# Mutating an antibody Fv against a Paenibacillus carrier domain-containing protein

The target was a carrier domain-containing protein from an unclassified Paenibacillus.

Target sequence: MTRDYIYEAIVQMITGHMNLPIAPETIAEELPLGDAGLALDSIQIIELAARIESQLGVKLSDSELLDIGGYTLGELLDTLQRRSEAV

Starting heavy and light chains, each numbered sequentially: VH: EVQLLESGGGVVQPGGSLRLSCAASGFTYSIPRDNWVRQAPGRGLEWVSAIWGGIGMTYYADSVKGRFTISRDNSKNTLYLQMNSLRAEDTAVYYCAKYRERKPSYYVPSGLEYWGQGTLVTVSS VL: DIVMTQSPLSLPVTPGEPASISCRSSQSLLLSPGYTQLDWYLQKPGQSPQLLIYLASKRASGVPDRFSGSGSGTDFTLKISRVEAEDVGVYYCMQGIQYPLTFGQGTRLEIK

A model of the two together, with the target as the first chain:
């Protein structure tokens, strides 16, 4: 999967399925997923991880799930790209 | 060089339909980030609709929801606005407006950097 | 919907003098530090709008240094350090943080 395909999918999950009230054009890769950026809480992170697994076929490890709340979007994309290429 | 060209405007009676087109050239990367913005004569700018991403997420102003449909033909790099059940208050110049192309490995947010010249829609009995 | 309020609505200026336009949003446009979703556009007579400023303070490509944007949260200012004849037109602020995207009413800048 290309990085741009992964990016579009994640933005759709956040702004579409999860109903974050943010225009997709605002979502830069430097934005933290947590409080200093998109402000996803732990429940939303779990939902995002479940949607990633369901829609992209990438299962995040338990350690990655614990770490995601501290990631920027760019770091999440890097992780997903590595995991999709390792198949 | 990026260029946008709107077409399909004209005069139509209330309740009628029109389809606007916006042909784009000079783009090299194609995540759709496309908008319609209108301006009634002598008035300010009003956002109408957006389509985002290759999956085509669509958004509408409440004033046009259910009557207008935004769509895109990626093979022709052309944006459309199907306008049904037109009303006198829909009379405006319609612009297509686009954000800067997203780079494959890095995104820097911008505003609506590209605008067409507009196409006039007049709804009059 | 986020309401964008501009002042003044009409701004006569002598060439060479500074101009300042205010824009206020009904809610914060700050997503993250450095990511304030406020744009400024200029529509010159008979032309389409053109982007001047994005992210509250960043100049778009080709926009002269005399244009500057500032502000965060809900209060924003566009400044022109020395107005030139080519700057005449209607200036709009726009919020881009959420749909519907919304514009201010416009400020008409005129040479007096």
């Amino acid at each position: 999967m290309t990085r741009d395909y992964i990016y579009e999918a994640i933005v759709q999950m956040i702004t579409g399925h999860m109903n974050l009230p943010i225009a997709p054009e605002t979502i830069a890769e430097e934005l933290p997923l947590g409080d200093a950026g998109l402000a996803l809480d732990s429940i939303q992170i779990i939902e995002l991880a479940a949607r990633i697994e369901s829609q992209l076929g990438v299962k995040l490890s338990d350690s990655e799930l614990l770490d995601i709340g501290g990631y920027t979007l760019g770091e999440l994309l890097d992780t997903l790209q590595r995991r999709s290429e390792a198949v | 060089e990026v260029q946008l060209l709107e077409s399909g405007g004209g005069v139509v009676q209330p309740g009628g339909s029109l389809r606007l087109s916006c042909a784009a050239s000079g783009f090299t990367y194609s995540i759709p980030r496309d908008n319609w913005v209108r301006q009634a004569p002598g008035r300010g700018l009003e956002w109408v609709s957006a389509i985002w991403g290759g999956i085509g997420m669509t958004y509408y102003a409440d004033s046009v929801k259910g009557r207008f449909t935004i769509s895109r033909d990626n093979s022709k790099n052309t944006l459309y606005l199907q306008m049904n059940s037109l009303r006198a208050e829909d009379t405006a110049v319609y612009y297509c407006a686009k954000y800067r192309e997203r780079k494959p490995s890095y995104y820097v947010p911008s505003g609506l950097e590209y605008w067409g010249q507009g196409t006039l829609v007049t709804v009059s009995s | 919907d986020i309401v964008m309020t501009q002042s003044p609505l009409s701004l006569p200026v002598t060439p060479g003098e500074p101009a300042s336009i205010s824009c206020r949003s009904s809610q914060s446009l700050l997503l993250s530090p450095g990511y304030t979703q406020l744009d400024w556009y200029l529509q010159k007579p008979g032309q389409s709008p053109q982007l001047l400023i994005y992210l509250a303070s960043k100049r778009a490509s080709g926009v002269p240094d005399r244009f500057s944007g500032s502000g965060s949260g809900t209060d924003f200012t566009l400044k022109i350090s020395r107005v030139e004849a080519e700057d005449v037109g209607v200036y709009y602020c726009m919020q881009g943080i959420q749909y519907p995207l919304t514009f201010g009413q416009g400020t008409r800048l005129e040479i007096k």

All structures here were modeled, and the binding outcomes were predicted from them rather than measured.

## 1. Heavy Tyr29Ser and light Leu31Ser/Tyr99Glu

Heavy Tyr29Ser with light Leu31Ser/Tyr99Glu ranked far worse than the starting design, which remained the parent sequence. Heavy Tyr29 in CDR-H1 had hydrogen-bonded to target Asp4. Light Leu31 in CDR-L1 had rested against target Ile22, Thr26 and Leu31, and light Tyr99 in CDR-L3 had covered target Ala23 and Pro24. The variant could not be placed reliably on the target. Serine and glutamate probably suited these largely nonpolar patches poorly, though no single mutation could be blamed.

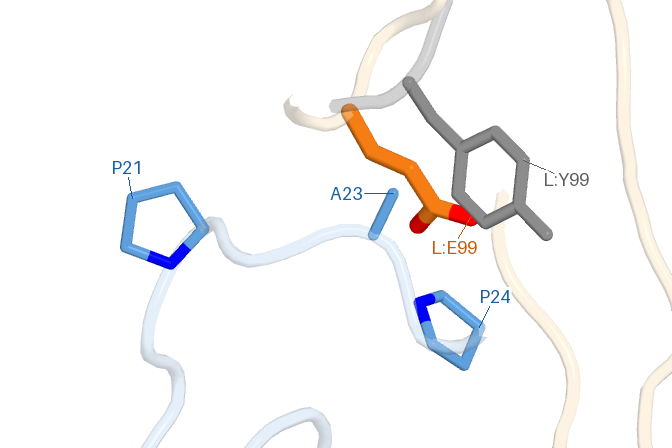
Light Tyr99Glu is shown with the old side chain in gray, the new one in orange, and target Pro21, Ala23 and Pro24 in blue. These views use one predicted model apiece and draw its polar contacts as dashes; some don't hold up in repeat predictions, and the text doesn't count them.

## 2. Heavy Tyr99Gln/Pro109Ile

The CDR-H3 pair heavy Tyr99Gln/Pro109Ile ranked far worse and was dropped. Heavy Tyr99 had lain against target Glu25, and heavy Pro109 against target Ala28. No trustworthy binding arrangement emerged for the variant. Glutamine lacks a broad aromatic face and isoleucine lacks proline's backbone restraint, so packing, loop shape or both may have suffered.

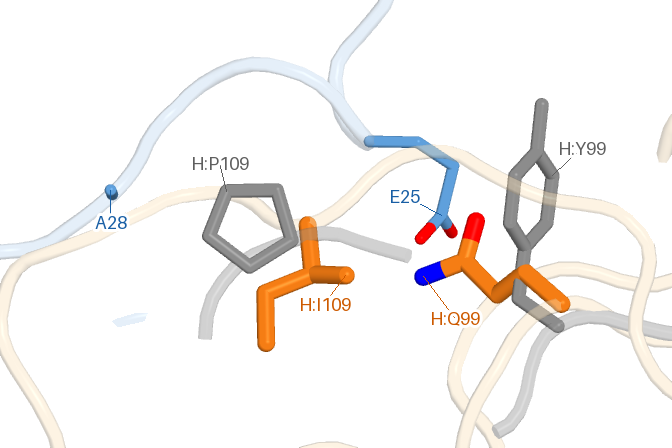
Heavy Tyr99Gln/Pro109Ile is overlaid on the parent's pose beside target Glu25 and Ala28.

## 3. Heavy Arg102His and light Leu31Thr

Combining heavy Arg102His with light Leu31Thr gave a far worse ranking, and neither was kept. Heavy Arg102 in CDR-H3 had formed salt bridges with target Asp4 and Glu29 while leaning on target Tyr7. The new complex was too uncertain to interpret. The shorter, mostly neutral histidine was unlikely to preserve those bridges, and threonine offered less nonpolar surface to target Ile22 and Leu31.

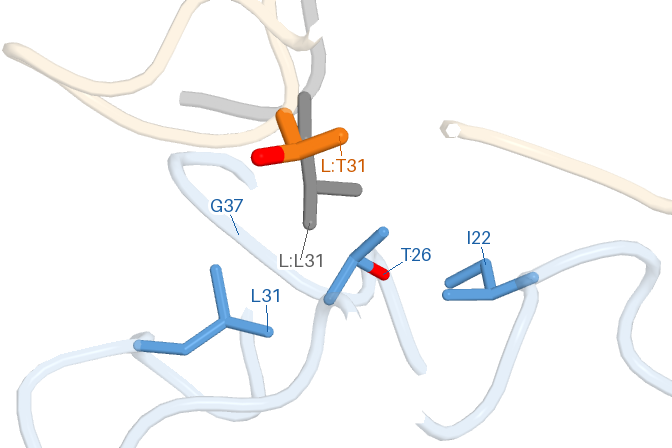
Light Leu31Thr appears with target Ile22, Thr26, Leu31 and Gly37.

## 4. Heavy Tyr29Gly and light Ser32Ile

With heavy Tyr29Gly and light Ser32Ile, the variant ranked about the same, so the parent sequence stood. Glycine gave up the tyrosine's contact with target Asp4. In CDR-L1, isoleucine traded a hydrogen bond to the target Ala36 backbone for packing against target Glu30 and Leu31, while light Tyr35 lost touch with that leucine. Either the original hydrogen bonds mattered little or the new packing offset their loss.

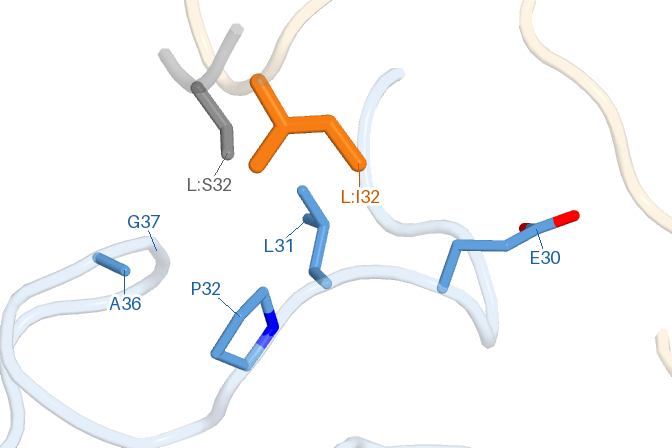
Light Ser32Ile is drawn among target Glu30, Leu31, Pro32, Ala36 and Gly37.

## 5. Heavy Gly53Asn/Ser105Asn/Tyr107Pro

Heavy Gly53Asn/Ser105Asn/Tyr107Pro ranked worse and was set aside. Heavy Asn53 in CDR-H2 found no lasting partner, and neighboring Gly54 lost its backbone hydrogen bond to target Glu8. In CDR-H3, Asn105 gained a hydrogen bond to target Arg3. Heavy Tyr107 had bonded to the target Glu25 backbone and touched Ile27 and Ala28, whereas proline met target Glu29. Removing a glycine and adding a proline both restrict the backbone, which may have distorted either loop.

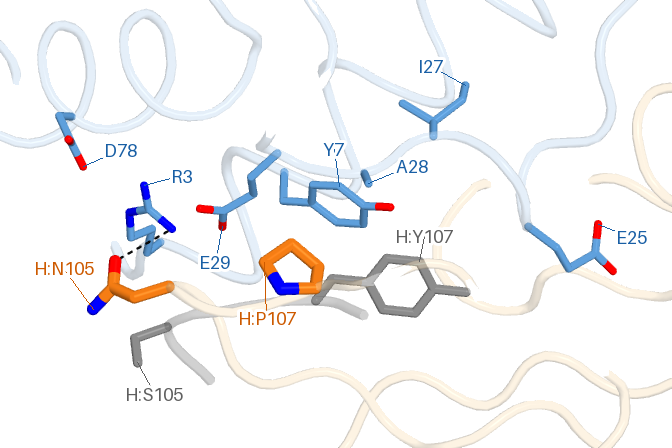
Heavy Ser105Asn/Tyr107Pro is shown near target Arg3, Tyr7, Glu25, Ile27, Ala28 and Glu29.

## 6. Light Leu101Phe

The single mutation light Leu101Phe ranked better and entered the parent sequence. Leucine at this CDR-L3 position had made no consistent contact, but phenylalanine reached target Ala23 and Glu25. The larger ring probably filled space at the interface, outweighing the loss of contact between heavy Pro109 and target Ala28.

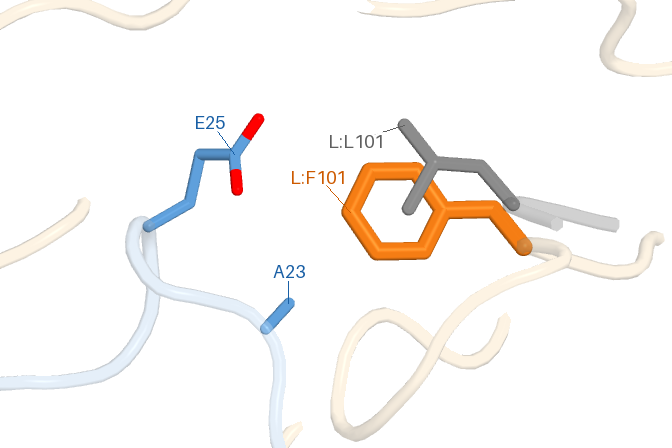
Light Leu101Phe is pictured beside target Ala23 and Glu25.

## 7. Heavy Val108Glu and light Gln37Phe/Ile97Leu

Adding heavy Val108Glu and light Gln37Phe/Ile97Leu produced a variant that ranked better, and all three were carried forward. Heavy position 108 did not engage the target before or after. Light Phe37 in CDR-L1 met target Thr26, as glutamine had. Light Leu97 in CDR-L3 kept the backbone-to-backbone hydrogen bond with target Ala23 and added nonpolar contact with target Ile22.

Elsewhere, light Gln98 bonded to the target Pro21 backbone, and heavy Tyr107 and Pro109 settled against target Ile27 and Ala28, respectively. Light Phe101 lost contact with target Glu25. Fuller coverage of this stretch plausibly helped, but the mutations' contributions could not be separated.

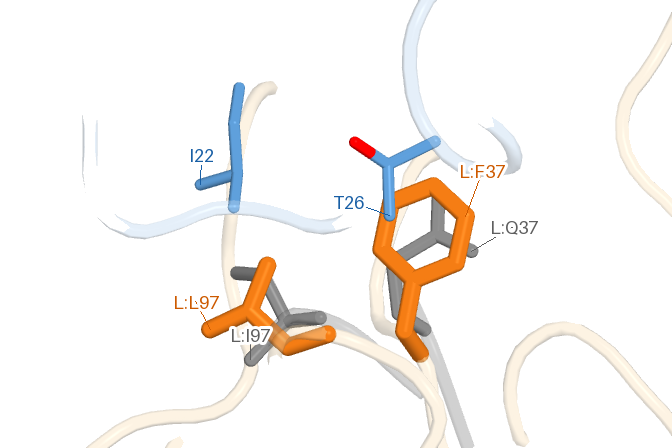
Light Gln37Phe/Ile97Leu appears with target Ile22 and Thr26.

## 8. Light Tyr99Trp

Light Tyr99Trp ranked worse than the parent sequence, so tyrosine stayed. Tryptophan still covered target Ala23 and Pro24 but lacked the hydrogen bond that tyrosine had made to target Glu25 in the parent. Heavy Arg33 gained a salt bridge to that glutamate. However, heavy Met57, heavy Tyr107 and light Leu31 lost their respective contacts with target Pro24, Ile27 and Ile22, suggesting that the bulkier ring disturbed the surrounding fit.

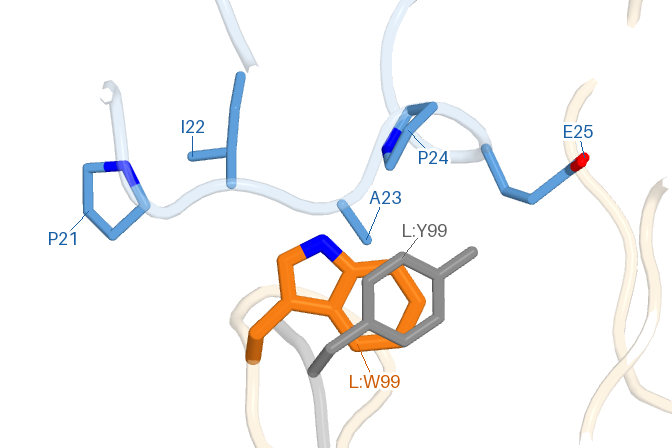
Light Tyr99Trp is drawn alongside target Pro21 through Glu25.

## 9. Light Ser32Ala/Leu97Ile

Light Ser32Ala/Leu97Ile left the ranking essentially unchanged and was not adopted. Lacking a hydroxyl, alanine lost the hydrogen bond to the target Ala36 backbone and only grazed that loop. Isoleucine kept the backbone bond to target Ala23 but no longer reached Ile22, and light Gln98 lost its bond to target Pro21. The lost contacts appeared dispensable in this combination.

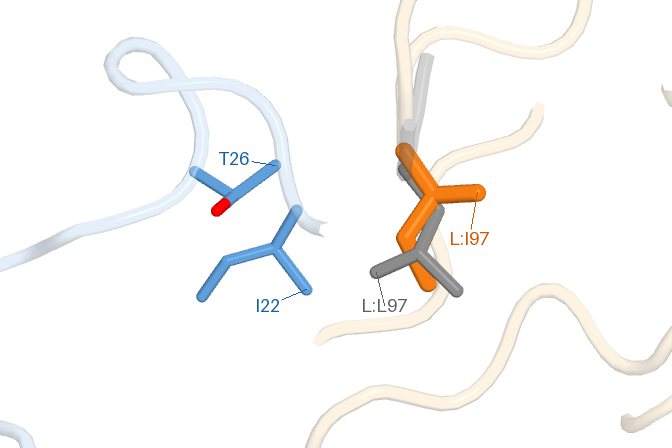
Light Leu97Ile is shown with target Ile22 and Thr26.

## 10. Heavy Arg102Met/Tyr107Phe

The heavy Arg102Met/Tyr107Phe variant ranked about level with the parent sequence, which was retained. Methionine gave up the salt bridges to target Asp4 and Glu29 but also removed a positive charge close to target Arg3. Heavy Phe107 left the tyrosine's site for target Asp4, Tyr7, Glu29 and Leu77, with its backbone hydrogen-bonding to Glu29. The new aromatic packing and reduced repulsion may have balanced the lost bridges.

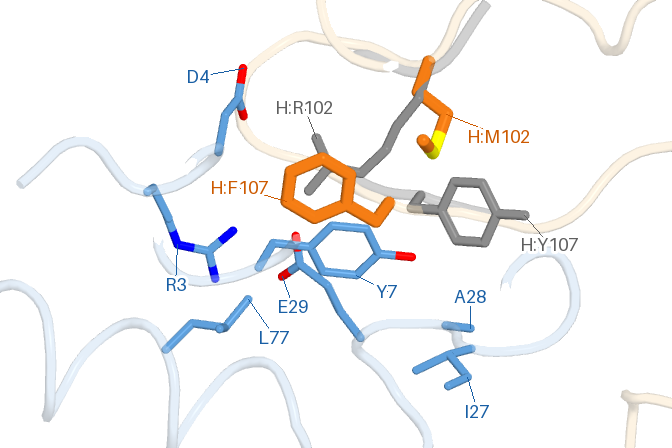
Heavy Arg102Met/Tyr107Phe appears among target Arg3, Asp4, Tyr7, Ile27, Ala28, Glu29 and Leu77.

## 11. Heavy Met57Arg/Tyr106Arg

Introducing heavy Met57Arg/Tyr106Arg made the design rank worse, and both were discarded. Heavy Met57 in CDR-H2 had lain against target Gln12 and Pro24, whereas arginine only brushed the region around Gln12. Heavy Tyr106 had skimmed target Glu30, while its replacement formed a salt bridge with target Glu29 but sat near the like-charged Arg3. Heavy Trp52 also exchanged contact with target Tyr7 for Gln12. Lost packing, charge repulsion or both could have outweighed the new bridge.

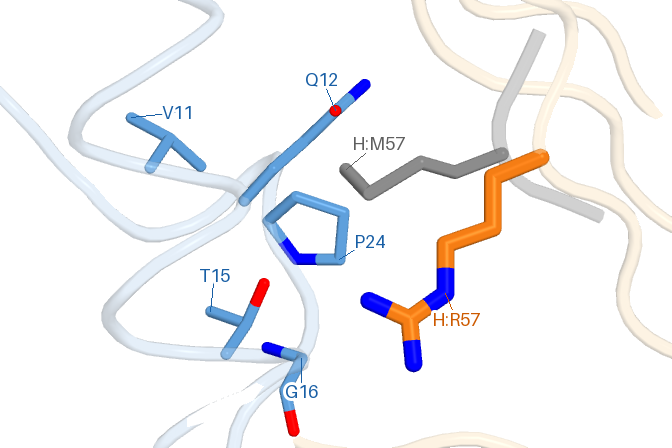
Heavy Met57Arg is pictured with target Val11, Gln12, Thr15, Gly16 and Pro24.

## 12. Light Phe101His

Light Phe101His ranked about the same, and phenylalanine remained in the parent sequence. Phenylalanine had rested on target Ala23, which histidine scarcely reached. Since leucine had done less well in an earlier background, a flat ring may have mattered more than hydrophobicity, though the contacts alone did not explain the tie.

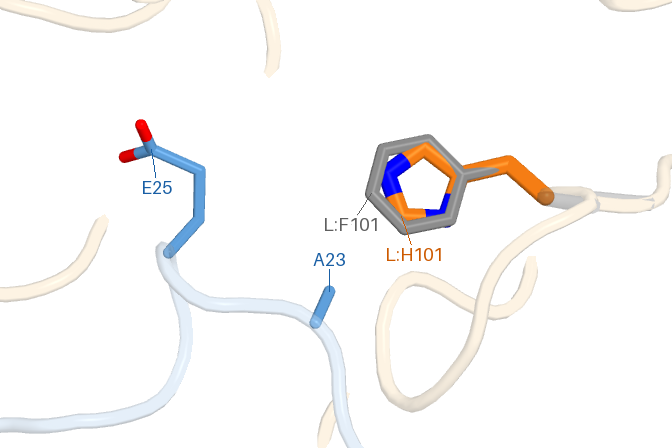
Light Phe101His is drawn next to target Ala23 and Glu25.

## 13. Heavy Met57Tyr and light Leu97Ile

Together, heavy Met57Tyr and light Leu97Ile ranked worse and were not kept. Heavy Tyr57 retained contact with target Gln12 but lost Pro24, and light Ile97 again fell short of target Ile22. Heavy Ile55 and Tyr59 parted from target Gln12 and Pro24, respectively, and light Ser32 lost its bond to target Ala36. Because variant 9 had tolerated light Leu97Ile, a rigid ring replacing flexible methionine seemed the likelier cause, although it was not tested alone.

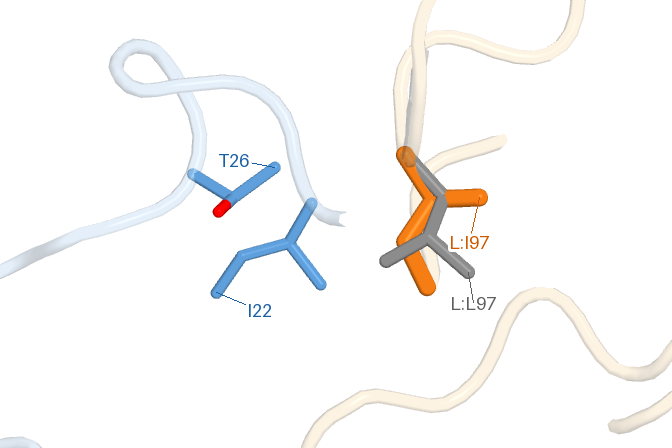
Light Leu97Ile appears beside target Ile22 and Thr26.

## 14. Heavy Ile31Arg/Arg102Phe

The ranking hardly moved with heavy Ile31Arg/Arg102Phe, leaving the parent sequence in place. Heavy Ile31 in CDR-H1 had touched target Tyr7 and Glu8, and arginine there formed salt bridges with target Asp4 and Glu8. Heavy Phe102 made no stable contact, forfeiting the bridges to target Asp4 and Glu29. Charge pairing gained by one loop may have compensated for that lost by the other.

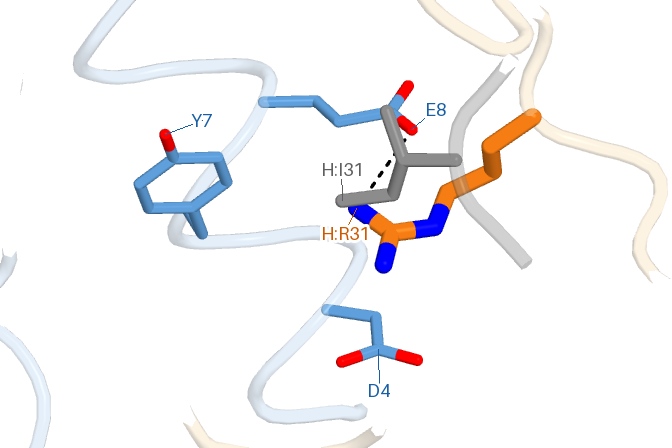
Heavy Ile31Arg is shown with target Asp4, Tyr7 and Glu8.

## 15. Heavy Tyr107Met and light Ser32Ala

Heavy Tyr107Met with light Ser32Ala ranked better, and both joined the parent sequence. Methionine lost the tyrosine's hydrogen bond to the target Glu25 backbone and made only glancing contact with target Ala28 and Glu29. Alanine again gave up the bond to target Ala36.

The new contacts lay elsewhere: heavy Arg33 formed a salt bridge with target Glu25, and heavy Arg102 hydrogen-bonded to the backbone of target Glu25 and Ile27. Meanwhile, heavy Pro109 left target Ala28, and light Gln98 and Tyr99 lost their bonds to target Pro21 and Glu25. Removing the ring may have let CDR-H3 reseat, but neither mutation was isolated.

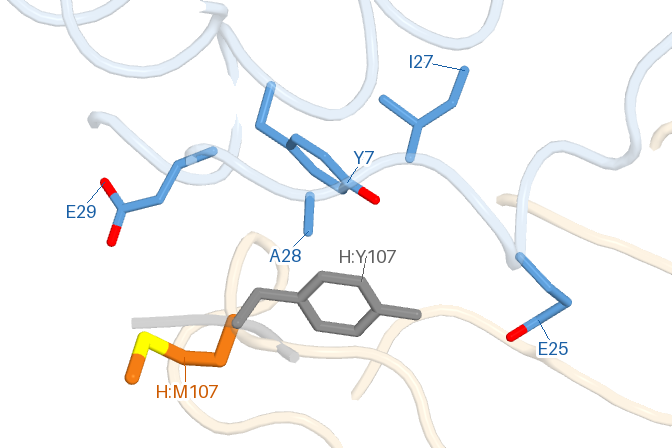
Heavy Tyr107Met is drawn with target Tyr7, Glu25, Ile27, Ala28 and Glu29.

## The resulting design

Variant 15 was the best overall and ranked far better than the start, with a confidently predicted interface. It carried heavy Tyr107Met/Val108Glu and light Ser32Ala/Gln37Phe/Ile97Leu/Leu101Phe.

Final sequences: VH: EVQLLESGGGVVQPGGSLRLSCAASGFTYSIPRDNWVRQAPGRGLEWVSAIWGGIGMTYYADSVKGRFTISRDNSKNTLYLQMNSLRAEDTAVYYCAKYRERKPSYMEPSGLEYWGQGTLVTVSS VL: DIVMTQSPLSLPVTPGEPASISCRSSQSLLLAPGYTFLDWYLQKPGQSPQLLIYLASKRASGVPDRFSGSGSGTDFTLKISRVEAEDVGVYYCMQGLQYPFTFGQGTRLEIK

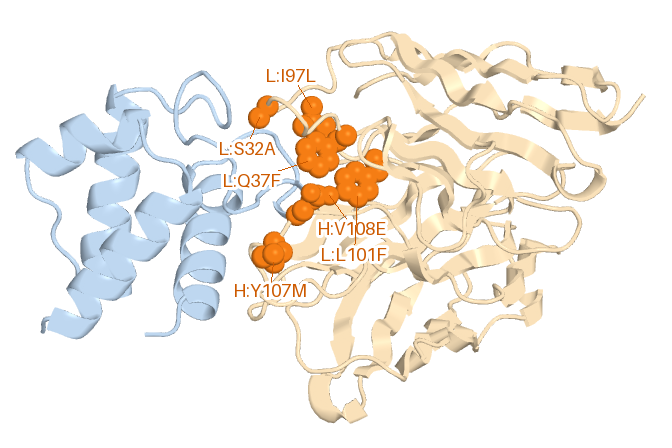
The whole final complex is shown with the target in pale blue, the binder in pale orange and the side chains that differ from the start as orange spheres.

## What the predictions favored

The predictions favored nonpolar and aromatic light-chain residues over the target's Ile22 to Leu31 stretch. Light Leu31 and Leu97 met target Ile22, light Phe37 met Thr26, and light Tyr99 covered Ala23 and Pro24. Light Tyr35 added packing and a hydrogen bond at target Glu30. The only gain traced to a single mutation came from phenylalanine at light 101, where histidine later served about equally well.

On the heavy chain, the favored design combined hydrophobic packing with polar partners. Heavy Trp52 and Met57 spanned from the target helix bearing Tyr7 and Gln12 to Pro24, supported on the helix by heavy Ile31 and Ile55. Heavy Arg33 paired with target Glu25, heavy Arg102 bonded to the nearby target backbone, and heavy Tyr106 occupied the patch around target Tyr7 and Leu77. The hydroxyls at heavy 29, heavy 107 and light 32 appeared dispensable.

The predictions argued directly against tryptophan at light 99. With less certainty, because the mutations came in groups, they also disfavored small polar residues at light 31, glutamate at light 99, arginine or tyrosine at heavy 57, and the loop combinations heavy Tyr99Gln/Pro109Ile and Gly53Asn/Ser105Asn/Tyr107Pro. Replacing heavy Arg102 was tolerated only when another residue made new contacts around target Asp4.